The target is a DUF1573 domain-containing protein from Thermonema. The site is a patch of beta strands and neighboring loops that mixes nonpolar side chains with small polar ones and a lysine.

Target sequence: MYKKAFFLFFTLLAGVMFAQAQSEKVESALKFEKTEHNFGEIPQNVPAVHEFKFENKGKRPIQITDVKTSCGCTTPFYTKEPVAPKKSGVVKVSYNAAQMGAFTKTITVTTSEGATIYLTIRGTVVANKQ

Starting nanobody: QVQLVESGGGLVQAGGSLRLACIASGRTTSILVTAWFRQAPGKEREFVAAINFFFEKIYYGESVKGRFTISRDNAKNTVYLQMNRLKPEDTAVYFCAATGNPNPNVRRPSSYPFWGQGTQVTVSS

Co-folded model of the target and the binder:
């Protein structure tokens, strides 16, 4: 009785359960034509739209898994389907231009590779001319 | 400044077809959603259809689903409403409306700051 339980106790020490922490940053094979866009001067409360285009320069299909913006003033949209090698997709953004003055906003793109890509929009919101 | 002009209205017999156009001018690059509404005399404005260019989505009112088709011609800044199998109850003034909000409540008139003046559609039996 106790001896059979003791054998089961030793099998728990197989040591195969220790996972190493992932410390390595993953570079994306999604290559954006440009990662920054400057709207220049834009009128207040007139939404400004930009499309960040990319190509899959890798050898496997890659999917964008999430896109986050730094504030609710920026609305994203992106290619949902996996993008095959040598094919292209987009990350579109609309900035509502509600707050006057200079702005810089970051868009964070996460891929099925486990990679993160940062995109930036900037500009200056000016008074809406009649 | 955005201006919207509707065209293509008229008189048609029941079962017939009409194609409405909503032509945008001015600061048209700020338009992200275009919708059609209609209003019969003594009734409230009813949602007909919308096309969201930013999210690439199309919406229809329940009473027109399967009979009406909304589409866009980007080169001409024009949104069309193809109306097939028209019924007398489709008789109304048809308005196009537009917004620069990429994520509006498309079915609510209050979501749209820009409106055309309307075009009459009359369906006789």
């Amino acid at each position: 009785m106790y001896k059979k339980a003791f054998f089961l106790f030793f099998t728990l020490l197989a040591g195969v359960m220790f996972a190493q922490a992932q410390s390595e940053k993953v570079e994306s094979a999604l290559k954006f034509e440009k990662t920054e866009h400057n709207f220049g001067e834009i009128p207040q409360n007139v939404p400004a739209v930009h499309e960040f285009k990319f190509e899959n320069k890798g050898k496997r299909p890659i999917q964008i898994t999430d896109v986050k913006t730094s504030c609710g003033c920026t609305t994203p949209f992106y290619t949902k389907e996996p993008v095959a090698p040598k094919k292209s997709g987009v990350v579109k953004v609309s900035y509502n231009a509600a707050q006057m003055g200079a702005f810089t906003k970051t868009i964070t793109v996460t891929t099925s590779e486990g990679a993160t890509i940062y995109l930036t929009i900037r500009g200056t919101v000016v008074a809406n001319k009649q | 400044q955005v201006q919207l002009v509707e065209s293509g209205g008229g008189l048609v017999q029941a079962g017939g077809s009409l194609r409405l156009a909503c032509i945008a001018s001015g600061r048209t690059t700020s338009i992200l959603v275009t919708a059609w509404f209609r209003q019969a005399p003594g009734k409230e404005r009813e949602f007909v259809a919308a096309i969201n260019f930013f999210f690439e989505k199309i919406y229809y009112g329940e009473s027109v689903k399967g009979r009406f088709t909304i589409s866009r011609d980007n080169a001409k800044n024009t949104v069309y409403l193809q109306m097939n199998r028209l019924k007398p109850e489709d008789t109304a003034v048809y308005f196009c409306a537009a917004t620069g909000n990429p994520n509006p409540n498309v079915r609510r008139p209050s979501s749209y700051p820009f409106w055309g003046q309307g075009t009459q559609v009359t369906v006789s039996s």

All structures and binding outcomes here came from computer prediction, and none was tested experimentally. Residues are numbered sequentially along each chain, not by an antibody scheme.

At the start, the nanobody's CDR2 loop lay against the strands. Its F54 contacted the target's V49, T75, P76, F77, K92, V93 and S94, with a backbone hydrogen bond to K92. CDR1 reached the target's V46 and V49, and CDR3 its T75 and S94. Each design below carried swaps in the nanobody and was compared with the baseline, the best design up to that point.

The first design swapped F to L at position 54, on the strands, and G to D at position 100, a CDR3 residue that grazed the target's P47. It was predicted to bind more weakly, and no reliable pose emerged. Leucine lacks the flat ring, and aspartate brings charge near a nonpolar residue, so either could have been responsible.

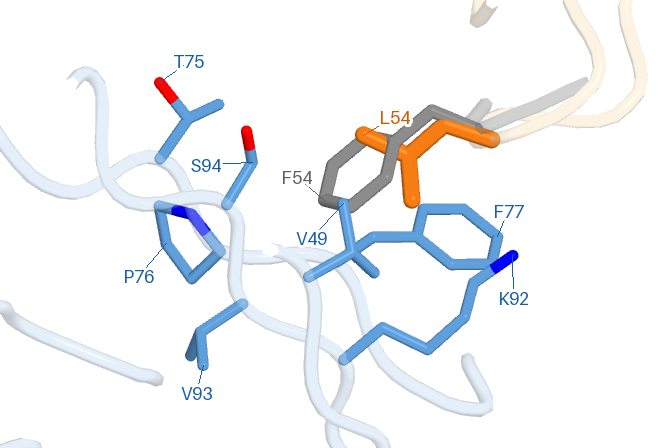
F to L at position 54, overlaid on the baseline pose by target V49, F77 and K92, with the old side chain gray, the new orange and target residues blue. Here and below, any dashes link polar atoms that lie close in one sampled model; only those that persist from model to model count as bonds in the text.

Next came F to Y at position 54 and E to L at position 56, where glutamate had rested on the target's F77 and formed a salt bridge with its K92. Predicted binding was weaker, and the placement uncertain. Leucine cannot pair with lysine, and tyrosine's hydroxyl may have fitted poorly.

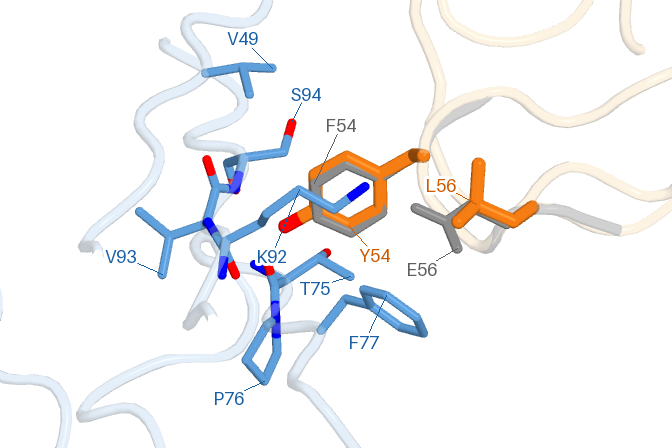
F to Y at position 54 and E to L at position 56, overlaid on the baseline pose by target F77 and K92.

Another design combined S to P at position 30, F to I at position 53, F to M at position 54 and G to D at position 100. Apart from F54, the old residues only brushed the target, at V46, K92 and P47 respectively. This was predicted to bind more weakly, with no dependable pose. Flexible methionine may have replaced the rigid ring poorly.

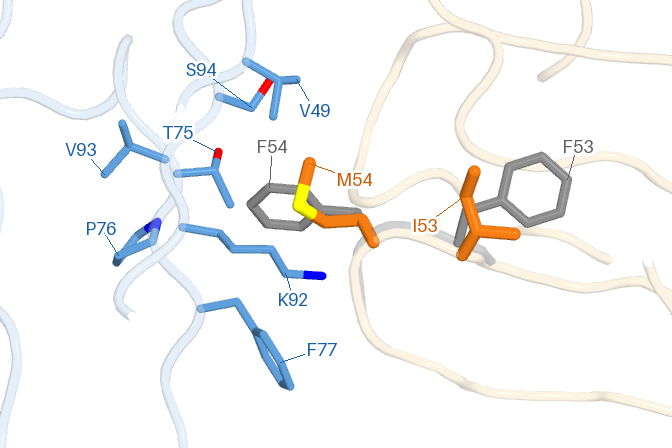
F to M at position 54 and F to I at position 53, overlaid on the baseline pose by target V49, F77 and K92.

F to Y at position 55 altered a ring lying against the target's T75 and F77, while I to T at position 58 altered a CDR2 residue without lasting contact. The pair was predicted to bind more weakly and could not be placed with confidence. The added hydroxyl was the likelier cause, being at the interface.

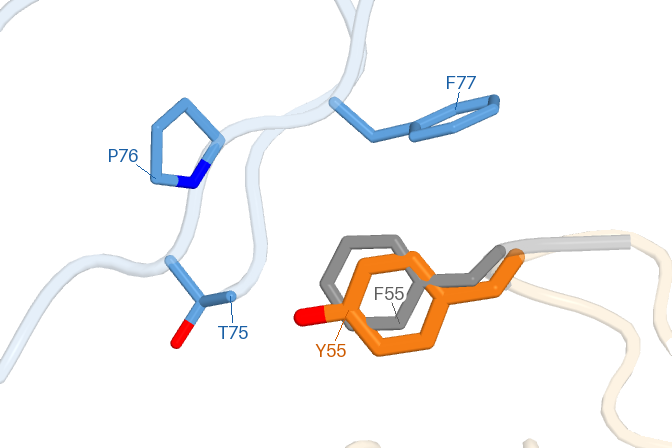
F to Y at position 55, with target T75, P76 and F77.

L to N at position 32 changed a CDR1 contact with the target's V49. It came with F to W at position 55 and E to W at position 56, both on the target's F77, and G to L at position 100, near its P47. The prediction was weaker binding, with an unresolved pose. Two bulky tryptophans may have crowded the surface while giving up the salt bridge.

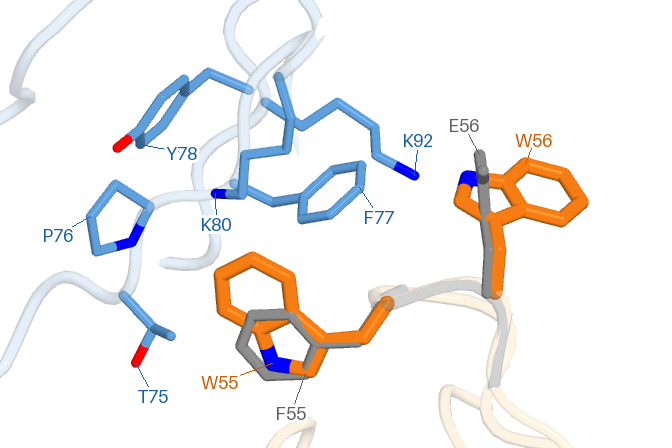
E to W at position 56 and F to W at position 55, overlaid on the baseline pose by target T75, F77 and K92.

S to L at position 30, at the fringe of the target's V46, was paired with E to W at position 56, the partner of its K92. This design was predicted to bind more weakly and had no trustworthy pose. Since both phenylalanines on the strands remained, the lost charge pair was a plausible cause.

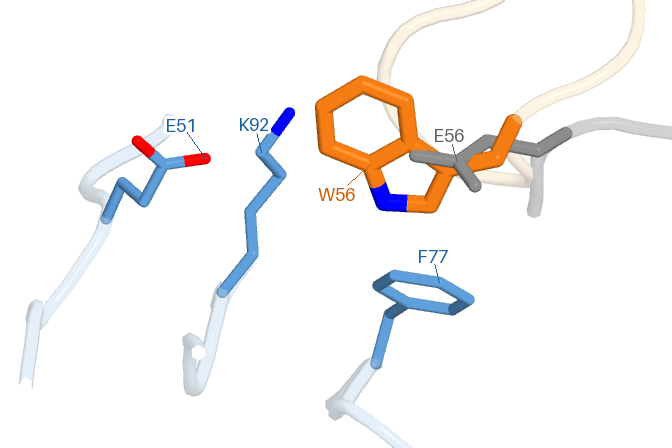
E to W at position 56, with target E51, F77 and K92.

The following design made R to Y at position 27 and S to Y at position 30, both by the target's V46, plus F to W at position 54 and F to L at position 55, on the strands. Weaker binding was predicted, without a settled placement. Extra aromatic bulk apparently could not stand in for the original fit.

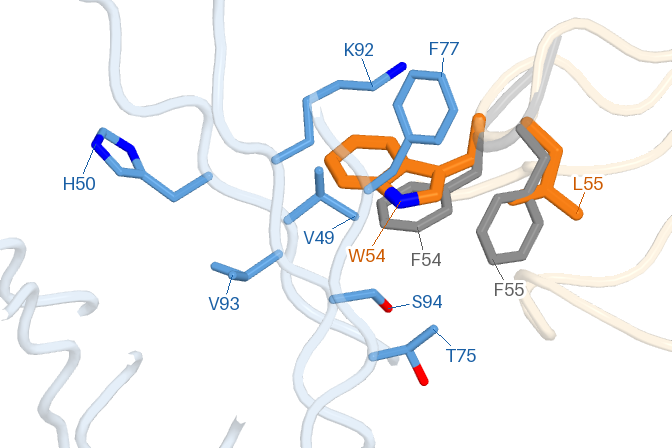
F to W at position 54 and F to L at position 55, overlaid on the baseline pose by target V49, F77 and K92.

R to L at position 27 and G to I at position 100, by the target's V46 and P47, accompanied F to A at position 54 and F to V at position 55. The result was predicted to bind more weakly, and its pose was unreliable. Shrinking both rings probably removed much of the packing surface.

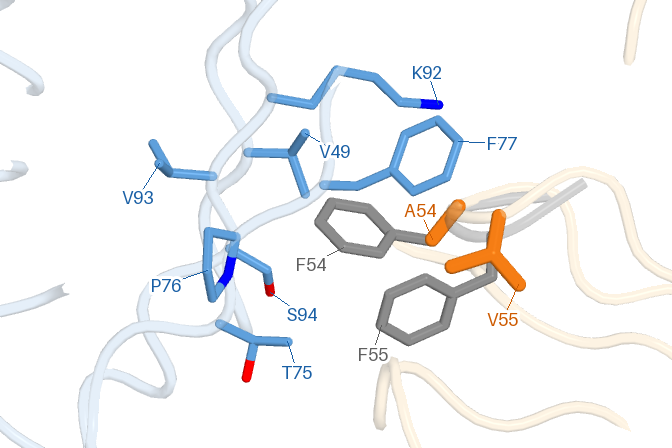
F to A at position 54 and F to V at position 55, overlaid on the baseline pose by target T75, F77 and K92.

One design changed only the rings on the target's T75 and F77: F to L at position 54 and F to Y at position 55. It was predicted to bind more weakly, with no clear pose. Even conservative swaps seemed to disturb this pair's fit.

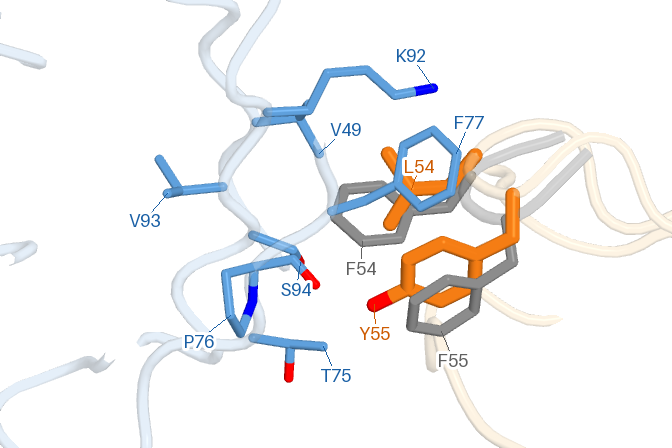
F to L at position 54 and F to Y at position 55, overlaid on the baseline pose by target T75, F77 and K92.

Then came L to K at position 32, on the target's V49, and F to L at position 53, skimming its K92, with F to I at position 54 and F to V at position 55, on the strands. Binding was predicted to weaken, and the placement was doubtful. Besides losing rings, this design put a charge where a nonpolar contact had been.

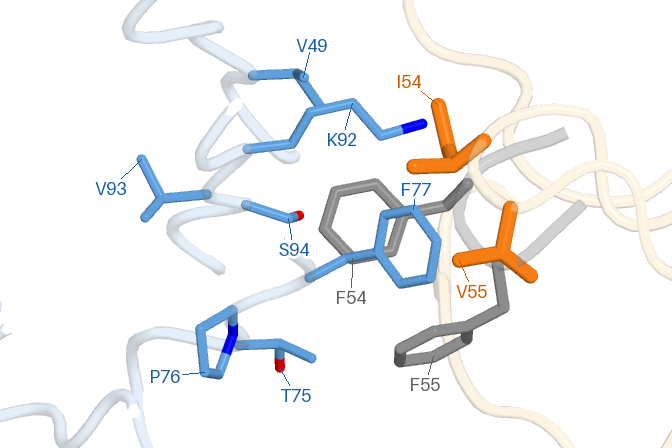
F to I at position 54 and F to V at position 55, overlaid on the baseline pose by target V49, F77 and K92.

The next design combined R to Q at position 27, T to K at position 29, S to A at position 30 and F to E at position 53. R27 had leaned on the target's V46, S30 and F53 had grazed its V46 and K92, and T29 had no persistent contact. It was predicted to bind far more tightly, and all four swaps entered the baseline.

Q27 hydrogen-bonded to the target's N128, K29 and A30 brushed its V46 and P47, and the nanobody's L32 gained packing against P47. E53 still only skimmed the target's K92, though its negative charge may have suited that lysine. CDR1 seemingly sat better on the target's loops, but no single swap could be credited.

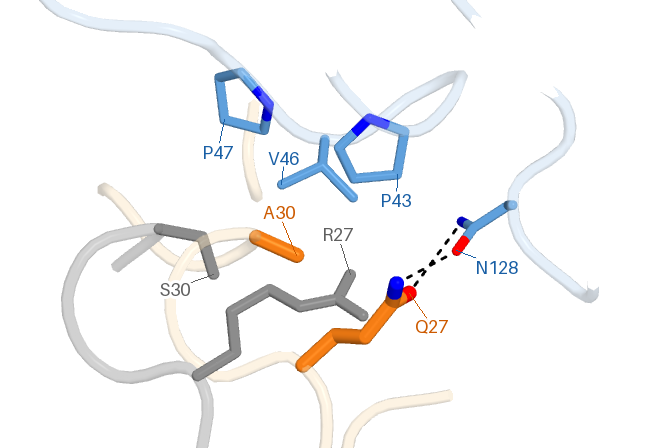
R to Q at position 27 and S to A at position 30, with target P43, V46, P47 and N128.

On this baseline, F to Y at position 55, on the target's T75 and F77, joined P to L at position 102, on its T75 and S94. The design was predicted to bind far more weakly. L102 kept its contacts, but Y55 lost T75. Although E53 gained a backbone hydrogen bond to the target's K92 and E56 gained packing on its F77, the Q27 hydrogen bond and L32's contact with P47 disappeared. The nanobody may have shifted, loosening CDR1.

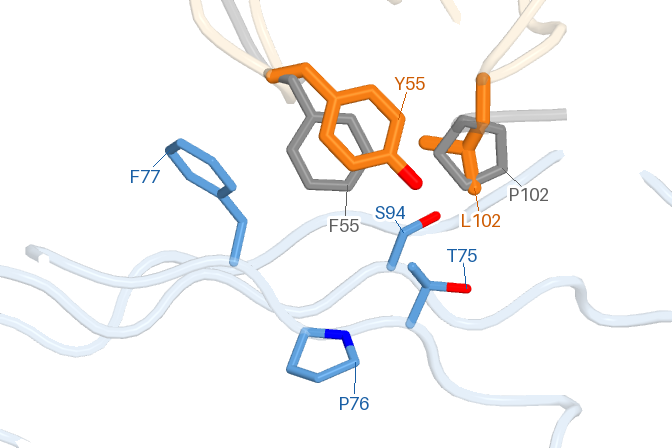
P to L at position 102 and F to Y at position 55, with target T75, F77 and S94.

K to P at position 29, lightly touching the target's V46 and P47, was tried with F to A at position 55, on its T75 and F77. Much weaker binding was predicted. A55 reached only F77, P29 had no lasting contact, and the same CDR1 interactions vanished. Alanine was probably too short, and proline may have distorted the loop.

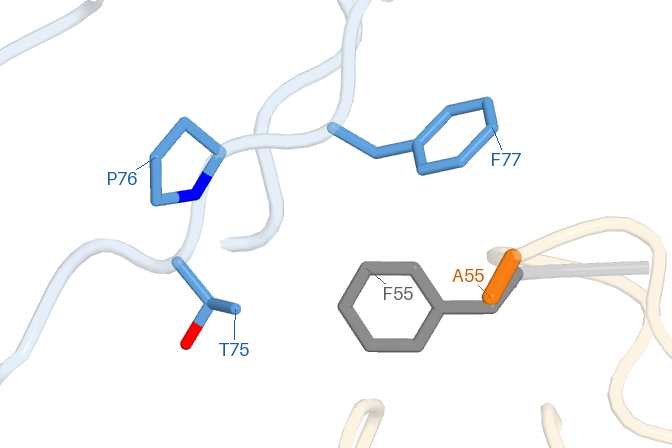
F to A at position 55, with target T75, P76 and F77.

Q to N at position 27 shortened the partner of the target's N128, and F to S at position 54 replaced the ring on the strands. This was predicted to bind far more weakly, with no credible pose. Small, polar serine presumably left the patch uncovered.

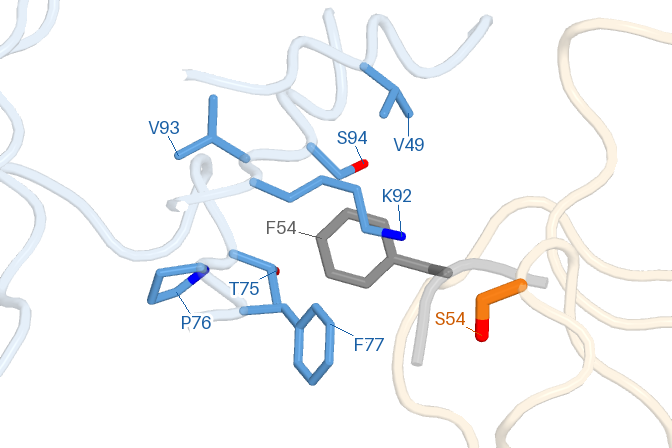
F to S at position 54, overlaid on the baseline pose by target V49, F77 and K92.

I to T at position 58, off the interface, returned alongside P to V at position 102, on the target's T75 and S94. The design was predicted to bind more tightly and became the baseline. T58 made no stable contact, and V102 kept only T75, so the contacts did not explain the gain.

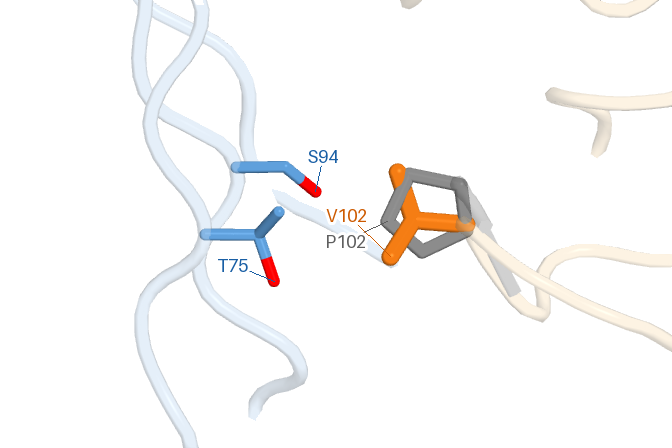
P to V at position 102, with target T75 and S94.

P to A at position 104 and N to D at position 105 changed CDR3 residues without steady target contact. Tighter binding was predicted, and both were kept. Neither new residue engaged the target, but the nanobody's N103 gained a hydrogen bond to the target's T75, and L32 packed against its V49. The loop may have settled into a better shape.

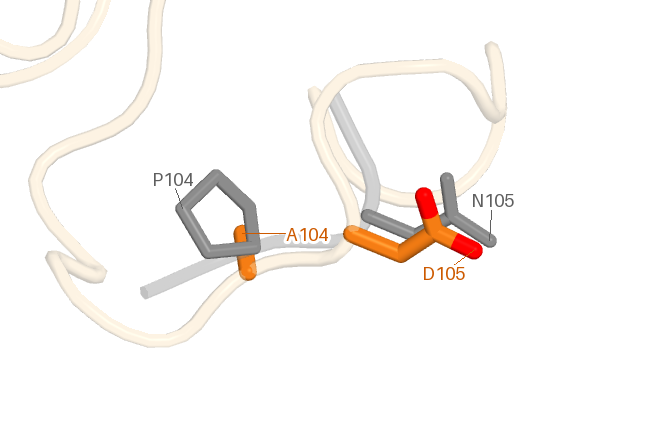
P to A at position 104 and N to D at position 105, with no target residue near enough to draw.

A to G at position 30, by now packed against the target's V46, and G to S at position 100, grazing its P47, came with F to I at position 54 and F to M at position 55, on the strands. The design was predicted to bind far more weakly and lacked a reliable pose. The improved surroundings apparently could not make up for losing both rings.

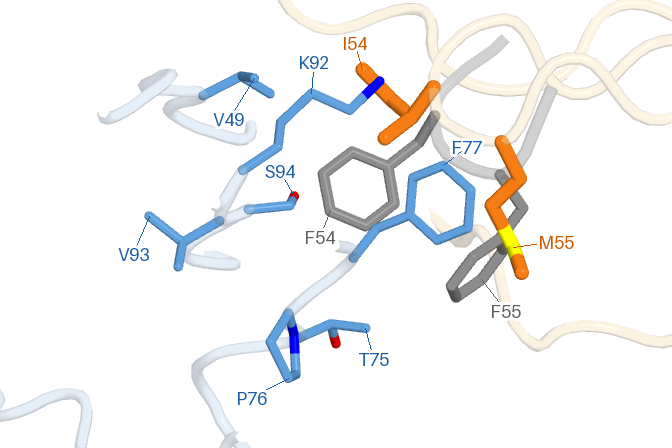
F to I at position 54 and F to M at position 55, overlaid on the baseline pose by target T75, F77 and K92.

The best design overall was therefore the baseline carrying Q27, K29, A30, E53, T58, V102, A104 and D105. It was predicted to bind far more tightly than the start, with a confidently modelled interface.

Final nanobody: QVQLVESGGGLVQAGGSLRLACIASGQTKAILVTAWFRQAPGKEREFVAAINEFFEKTYYGESVKGRFTISRDNAKNTVYLQMNRLKPEDTAVYFCAATGNVNADVRRPSSYPFWGQGTQVTVSS

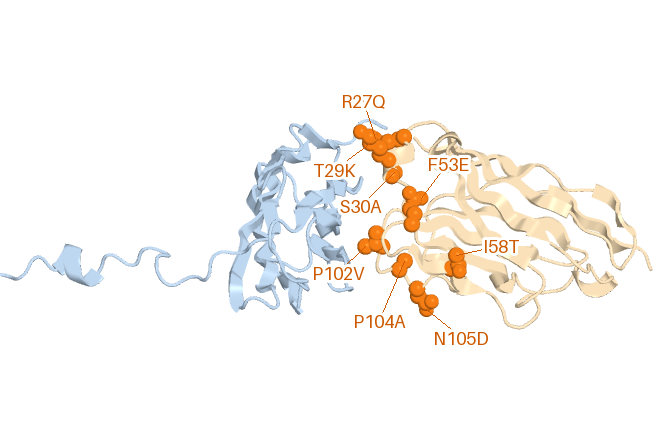
The whole final complex, with the target pale blue, the nanobody pale orange and side chains that differ from the start as orange spheres.

For this target, the predictions favored phenylalanines at nanobody positions 54 and 55, covering the strands around the target's T75 and F77, and glutamate at position 56, paired with its K92. In CDR1, they favored glutamine at position 27 and alanine at position 30 against the target's V46, with leucine at position 32 on its P47 and V49. In CDR3, they favored valine at position 102 and a hydrogen-bonding asparagine at position 103, both on the target's T75.

The predictions argued against replacing either phenylalanine, even with another aromatic, against removing the charge at position 56, and against making position 32 polar. Those swaps always came with others, so their individual costs remained uncertain. Every predicted gain came from keeping that core and adjusting the residues around it.